# Side-chain changes in a nanobody against a plant O-methyltransferase dimerisation domain

The target is a protein from lamiid plants that contains an O-methyltransferase dimerisation domain, and the sequence used may represent only one domain of it. The site is formed mainly by helices and adjoining loops, and it mixes charged, polar and hydrophobic side chains.

Target sequence: MGPSANIQLPTQAEEERNCTYAMQLMSSSVLPVVLHSTIQLDVFEILAKDKATKLSALEIVSHMPNCKNPDAATMLDRMLYVLASYSLLDCSVVKEENGVMKRVYVLGTM

Starting nanobody, 113 residues: EVQLVESGGGVVQPGGSLRLSCVASRISDDDYSFAWYRQTPGNQRDWLATIYDEDGEFYADSVKGRFTVSRDNAKNTVYLQMNSLRPEDTALYYCRDFYDDYWGQGTLVTVSS

A model of the two together, with the target as the first chain:
């Protein structure tokens, strides 16, 4: 039983702060890549033009000048959902007339 | 100042067709896309279709196969051909220059049985 076990151990508050920091580090590589990609694709600018209107990934792709493939909407939707999990966007599900469910996004409330 | 003027709205029976037109007063070098929307009372505008300068066309699932967007750059005009119209297509129809963020005044389409 080592009496030195507590020599450099943090307090409970320090452990909670360190755990919070470690969680931020673990998630940081996904968020920065997604954030960088969405900035380069002008996603936030597109959403800002319709601040009160929720847009699907397909509608957002339709306004991207260098992205004319509608299949890109599936990949964009995954990125938008990551941003929503960090509260940078608000995500809702809308039922269309044909019964199909789709995700729609708007900038988070300030 | 860019202005967009929609026309071609009217009353049509279910199963009928209409072609809407959107004339832009000018097209700037930054105008890559024009889009069509519709709005019913008490609802937000619904996106229907987008067209780029060349061969990029996008359609909402609700209108895919029934509506076709096209453009005539010599006339600064964008078209929406609407086929197999249903009463649920009754709305005020708008065109939009997305990047310059201009909207037209709208043209009313009524599909009545």
């Amino acid at each position: 039983m080592g009496p030195s076990a507590n020599i450099q151990l943090p307090t409970q508050a320090e452990e909670e702060r360190n755990c919070t920091y470690a969680m931020q580090l673990m998630s940081s590589s996904v968020l920065p890549v997604v954030l960088h990609s969405t900035i380069q694709l002008d996603v936030f600018e597109i959403l800002a033009k319709d601040k009160a209107t929720k847009l699907s990934a397909l509608e957002i792709v339709s306004h991207m000048p260098n992205c004319k493939n509608p299949d890109a909407a599936t990949m964009l939707d995954r990125m938008l959902y990551v941003l929503a999990s960090y509260s940078l966007l608000d995500c809702s599900v809308v039922k269309e007339e044909n019964g199909v469910m789709k995700r729609v996004y708007v900038l988070g409330t300030m | 100042e860019v202005q967009l003027v929609e026309s071609g709205g009217g009353v049509v029976q279910p199963g009928g067709s209409l072609r809407l037109s959107c004339v832009a007063s000018r097209i700037s070098d930054d105008d890559y896309s024009f889009a069509w929307y519709r709005q019913t009372p008490g609802n937000q505008r619904d996106w229907l279709a987008t067209i780029y300068d060349e061969d990029g066309e996008f359609y909402a699932d609700s209108v895919k196969g029934r509506f076709t967007v096209s453009r005539d750059n010599a006339k600064n005009t964008v078209y929406l051909q609407m086929n197999s119209l249903r009463p649920e297509d009754t709305a005020l129809y708008y065109c939009r220059d997305f990047y310059d963020d201009y909207w037209g005044q709208g043209t009313l389409v009524t599909v009545s049985s």

All structures and binding effects described here are inferred by computation, and none has been observed experimentally. Numbering runs sequentially along each chain and follows no antibody scheme. Each variant changes the binder alone and is compared with the current lead, initially the starting design.

## The CDR2 and CDR3 contacts

The model suggests that Tyr52Gln + Phe58Tyr + Phe98Tyr lowers affinity. In the lead, Tyr52 of CDR2 hydrogen-bonds to the backbone of target Ser62 and Met64, and Phe58 rests against target Val61, Ser62, Lys68 and Pro70. Phe98 of CDR3 lies against target Ile46, Lys49 and His63. With all three aromatic residues altered, the variant cannot be placed reliably, and the responsible change is unknown.

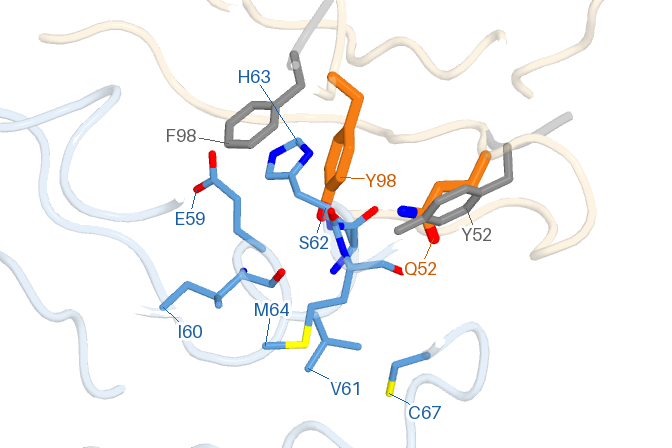
Phe98Tyr and Tyr52Gln overlaid on the earlier pose near target Ser62, His63 and Met64, with old side chains gray, new ones orange and target residues blue. Dashes in these pictures mark polar contacts in a single prediction; the description keeps to bonds found in a majority of the models.

The Tyr32Phe + Tyr52Ser + Arg96His + Tyr99Val variant shows poorer predicted binding and has no dependable pose. Tyr32 in CDR1 has no stable contact to lose. Serine, however, has much less reach than Tyr52, and histidine is unlikely to preserve the salt bridge from Arg96 to target Asp50. Tyr99 bonds to target Lys49 through its backbone, which valine could in principle still do.

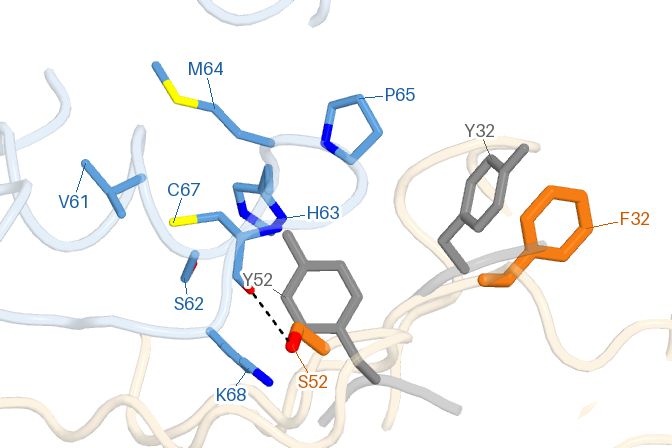
Tyr52Ser and Tyr32Phe, with target Ser62, His63, Met64 and Pro65.

The expected effect of Ala35Ser + Thr50Val + Phe98Tyr is to weaken binding, and the binder's placement becomes uncertain. Ala35 in CDR1 only grazes target His63, whereas Thr50 in CDR2 hydrogen-bonds to target Ser62. Valine keeps threonine's shape without its hydroxyl, a plausible cost that cannot be separated from the other changes.

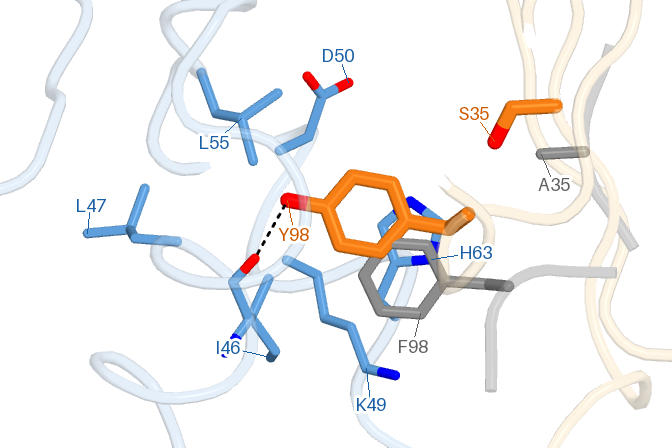
Phe98Tyr and Ala35Ser, with target Ile46, Lys49 and His63.

The prediction is that Phe58Trp + Arg96Tyr + Tyr99Phe weakens binding, leaving no trustworthy model of the complex. Tryptophan may crowd the surface around target Val61, and tyrosine at position 96 removes the charge paired with target Asp50. The hydroxyl lost at position 99 has no part in that residue's backbone bond.

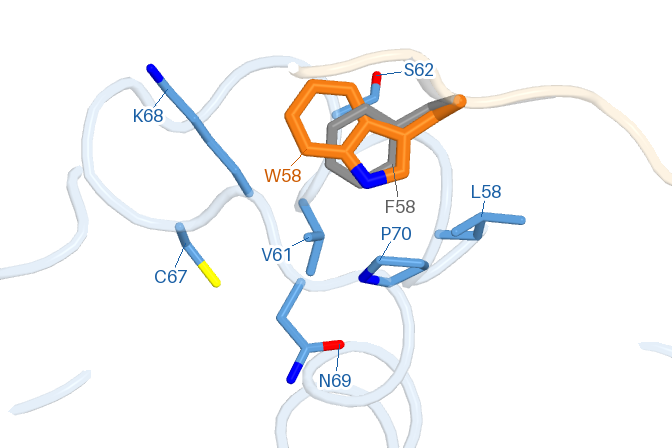
Phe58Trp overlaid on the earlier pose, with target Val61, Ser62, Lys68 and Pro70.

Introduced alone, Phe98Arg gives a predicted affinity that is compromised, with no well-defined pose. A flat ring lying against target Ile46, Lys49 and His63 becomes a flexible, positively charged chain. Lost packing and repulsion from that lysine are both reasonable explanations. The starting design remains the lead.

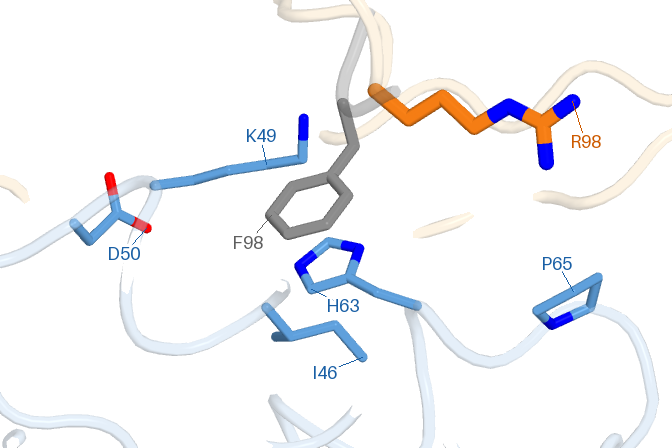
Phe98Arg overlaid on the earlier pose, with target Ile46, Lys49, Asp50 and His63.

## Around target Ser62, and the CDR1 periphery

The model suggests that Tyr52Gln on its own raises affinity. Glutamine gives up the ring's packing against target residues 62 to 65 but keeps the bonds to the backbone of Ser62 and Met64. It also adds hydrogen bonds to target Lys68 and to the backbone of target Cys67. A flexible amide, able to donate and accept, apparently suits this exposed backbone. The variant becomes the current lead.

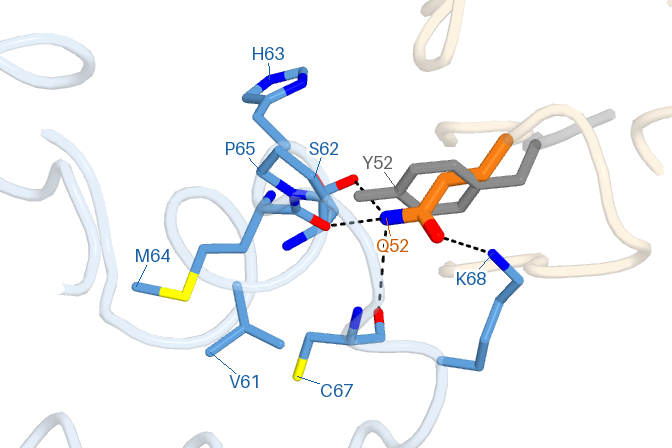
Tyr52Gln, with target Ser62, Met64, Cys67 and Lys68.

The Thr50Pro variant shows much poorer predicted binding and cannot be positioned reliably. In the current lead, Thr50 hydrogen-bonds to target Ser62 and touches both that residue and His63. Proline lacks the hydroxyl and also constrains the backbone, so it may disturb the base of CDR2 as well as the contact.

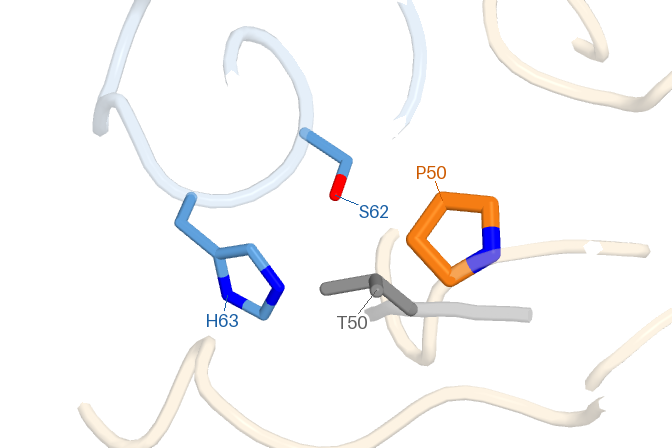
Thr50Pro, with target Ser62 and His63.

The expected effect of Asp29Val is to leave binding about as it is. Neither side chain at this CDR1 position has a lasting contact with the target. A backbone hydrogen bond appears elsewhere, from binder Glu54 to target Lys68, without evident benefit. The change is not carried forward.

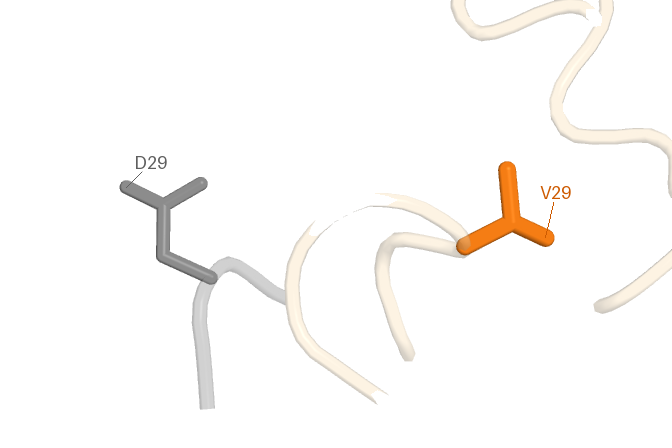
Asp29Val, with the old binder overlaid on the new pose and no target residue near enough to draw.

## The aromatic contacts and their neighbours

The prediction is that Phe34Met + Phe58Tyr + Phe98Tyr weakens binding greatly, and no convincing pose emerges. Phe34 in CDR1 does not engage the target, while the other two changes add hydroxyls to rings that do. A hydroxyl buried without a partner is costly, but this variant cannot show whether that happens at either position.

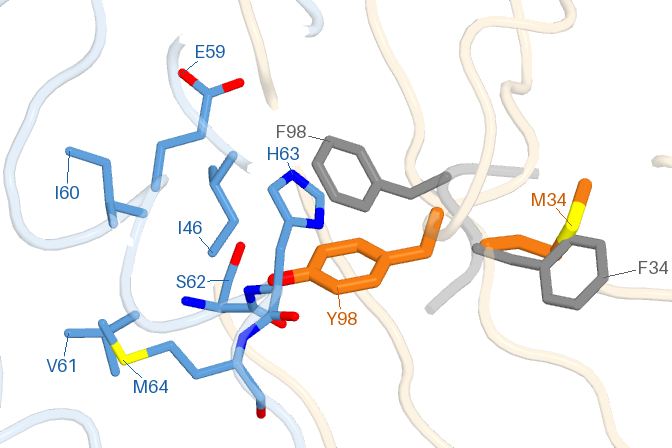
Phe98Tyr and Phe34Met overlaid on the earlier pose, with target Ile46, Ser62 and His63.

Introduced alone, Phe98Ile gives a predicted affinity that is severely compromised, with the complex left ill defined. Isoleucine is hydrophobic but shorter and branched, and probably cannot span target Ile46, Lys49 and His63 as the ring does. Together with the arginine result, this points to a need for an aromatic face.

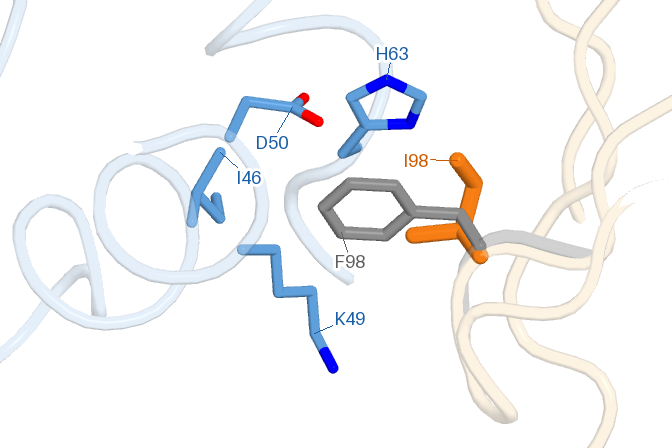
Phe98Ile overlaid on the earlier pose, with target Ile46, Lys49 and His63.

The model suggests that Thr50Gly + Asp53Ser + Gly56Pro + Phe98Tyr leaves affinity far lower, with no secure placement. Glycine removes the side chain bonded to target Ser62. Asp53 and Gly56 only skim target Lys68, although proline in place of glycine could reshape CDR2. The individual contributions are unresolved.

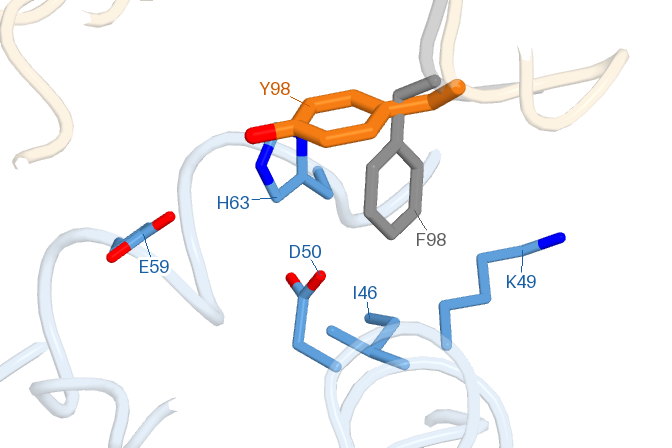
Phe98Tyr overlaid on the earlier pose, with target Ile46, Lys49 and His63.

The Glu54Pro + Gly56Ile + Tyr59Thr + Phe98Val variant shows much poorer predicted binding and lacks a reliable pose. The three CDR2 residues have at most marginal contacts, Gly56 with target Lys68 and Tyr59 with target Leu58, but their replacements may strain the loop. Valine at position 98 removes the ring, as isoleucine does.

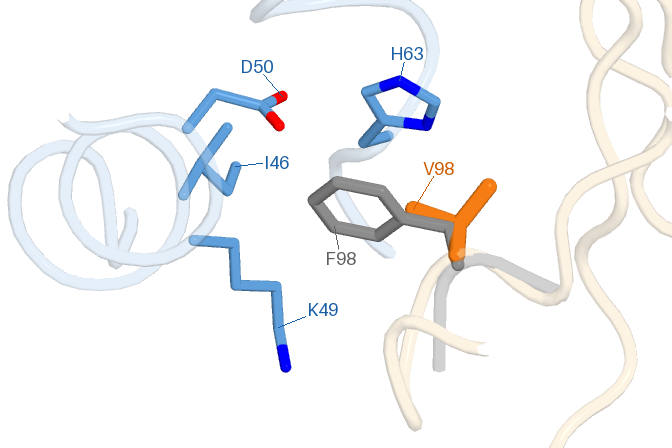
Phe98Val overlaid on the earlier pose, with target Ile46, Lys49 and His63.

The expected effect of Phe58Tyr + Tyr59Trp + Phe98Leu is to weaken binding sharply, and the pose is again indeterminate. Two adjacent CDR2 side chains grow larger near target Leu58 and Val61, while leucine replaces the ring against target His63. Crowding or lost aromatic contact could each account for the result.

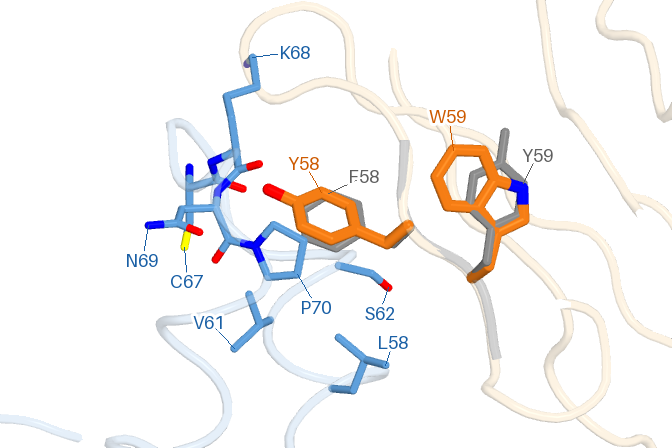
Phe58Tyr and Tyr59Trp overlaid on the earlier pose, with target Leu58, Val61, Ser62 and Pro70.

The prediction is that Phe34Met + Gly56Asn + Phe98Tyr strengthens binding. Asn56 hydrogen-bonds to the backbone of target Cys67, while Met34 makes no stable contact. Tyr98 loses target Ile46 but still lies against Lys49 and His63, and its backbone now bonds to that lysine. Binder Asp101 also settles against the lysine, while Phe58 loses target Lys68 and Pro70.

All three changes enter the current lead, and none can be credited alone. The much weaker predicted binder Phe34Met + Phe58Tyr + Phe98Tyr shares two of them, which suggests that Asn56 helps, that Tyr58 harms, or both.

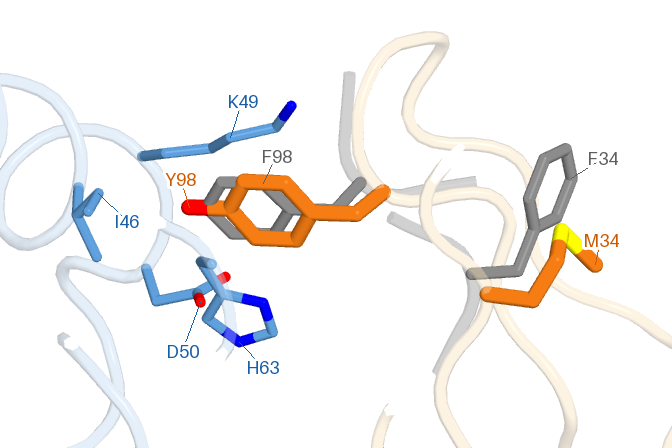
Phe98Tyr and Phe34Met, with target Ile46, Lys49, Asp50 and His63.

## Charged and polar residues around the site

Introduced into the binder, Phe58Ile + Arg96Val + Tyr98Phe + Asp101Gly gives a far lower predicted affinity and no credible pose. Valine cannot form the salt bridge to target Asp50, glycine removes a side chain resting on target Lys49, and isoleucine replaces the ring over target Val61 and Ser62. These seem likelier causes than the return to Phe98, which earlier leads accommodate.

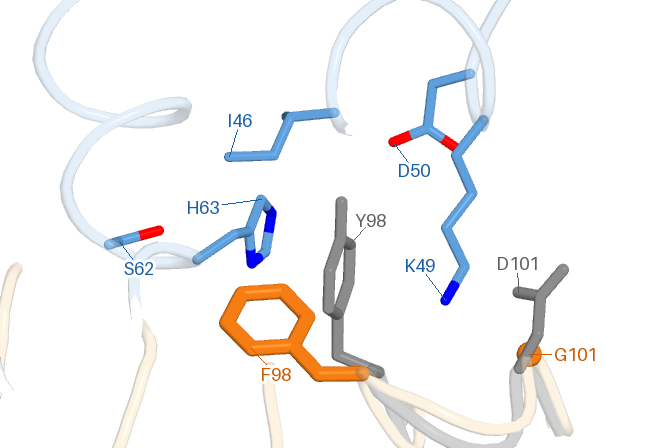
Tyr98Phe and Asp101Gly overlaid on the earlier pose, with target Lys49, Asp50 and His63.

The model suggests that Ala35Thr + Glu54Asp + Glu57Leu + Tyr99Asp raises affinity. The larger Thr35 makes proper contact with target His63, while Asp54 and Leu57 have no persistent partners. Tyr99 by now only brushes the target, and Asp99 merely grazes target Lys49. Framework Arg45 gains a salt bridge to target Asp50 and contact with target Thr53, although Asn56 loses its hydrogen bond. The benefit may thus be partly indirect, and all four changes pass into the current lead.

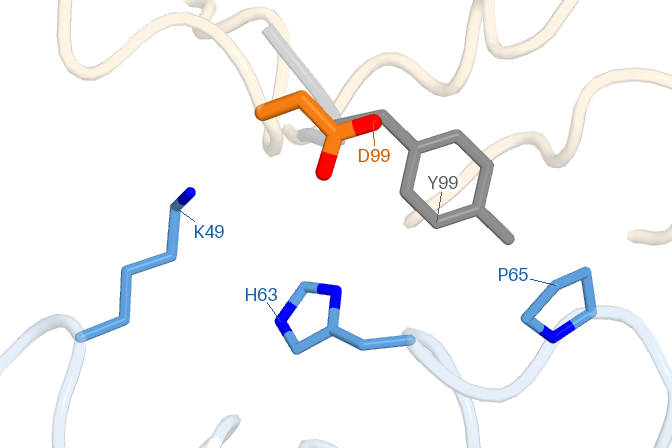
Tyr99Asp, with target Lys49, His63 and Pro65.

The Ser28Thr + Ser33Asn + Phe58Tyr + Asp99Tyr variant shows much poorer predicted binding and cannot be placed with confidence. The two CDR1 serines have no stable contacts, and Tyr99 is present in earlier leads. Suspicion therefore falls on the hydroxyl added at position 58, beside target Val61 and Ser62, though the contacts do not settle the matter.

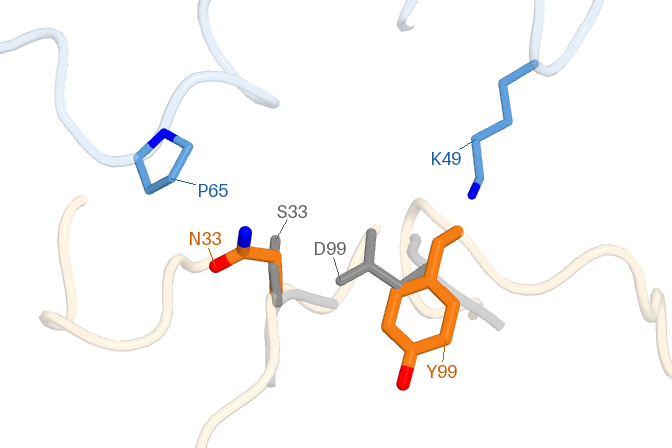
Asp99Tyr and Ser33Asn overlaid on the earlier pose, with target Lys49 and Pro65.

The expected effect of Asp30Ser + Gln52Glu + Phe58Tyr is to weaken binding greatly, with no dependable pose. Asp30 in CDR1 does not engage the target. Glutamate matches the size of Gln52 but cannot ordinarily donate hydrogen bonds, which may cost the links to the backbone of target Ser62 and Met64. Phe58Tyr is again a possible contributor.

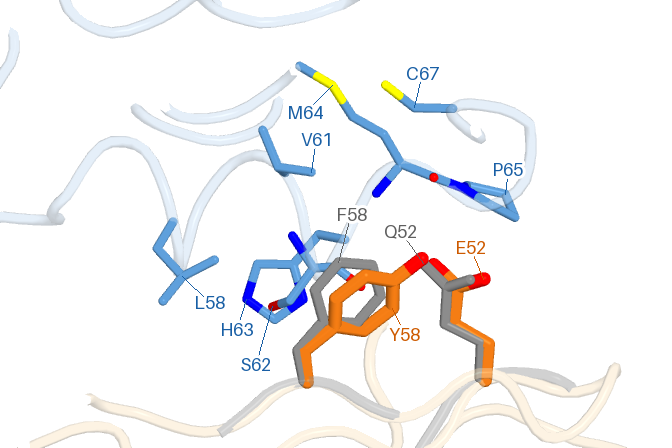
Gln52Glu and Phe58Tyr overlaid on the earlier pose, with target Val61, Ser62 and Met64.

## The resulting interface

The best design overall carries Phe34Met + Ala35Thr + Tyr52Gln + Glu54Asp + Gly56Asn + Glu57Leu + Phe98Tyr + Tyr99Asp. It is predicted to bind far better than the starting design, although its modelled interface is only moderately certain.

Final sequence: EVQLVESGGGVVQPGGSLRLSCVASRISDDDYSMTWYRQTPGNQRDWLATIQDDDNLFYADSVKGRFTVSRDNAKNTVYLQMNSLRPEDTALYYCRDYDDDYWGQGTLVTVSS

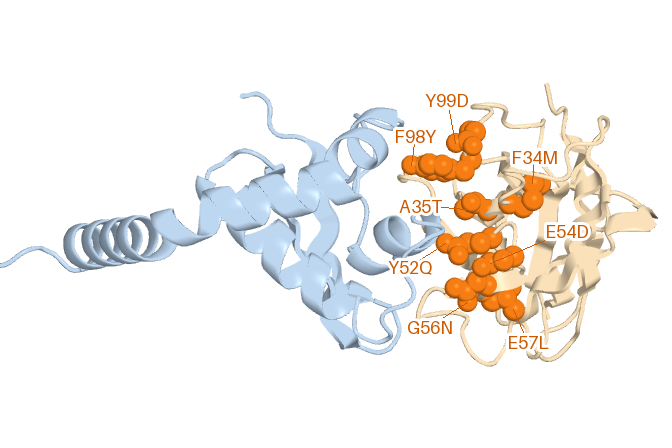
The whole final complex, with the target pale blue, the binder pale orange and side chains that differ from the start as orange spheres.

Along the target helix bearing Ser62, the predictions favor a small hydroxyl-bearing residue at binder position 50 and a neutral amide at 52, which retains its bonds to the backbone of target Ser62 and Met64. Phe58 and framework Trp47 supply the packing, the latter against target Leu58, Glu59 and Ser62. Around target Lys49 and His63, the preference is for an aromatic ring at binder position 98, with Thr35 adding contact to the histidine.

Positive charge appears to suit target Asp50, which pairs with binder Arg45 and Arg96. In the framework, Gln44 bonds to the backbone of target Lys54 and Arg86 pairs with target Glu97. Binder Asp61 and Glu88 sit near the like charges of target Glu96 and Glu97, respectively, and the effect of relieving this is untested.

The predictions most directly disfavor proline at position 50 and arginine or isoleucine at 98. Every replacement of Phe58 or Arg96, and serine or glutamate at 52, also accompanies poorer predicted binding, but always alongside other changes, so the case for avoiding them is less firm.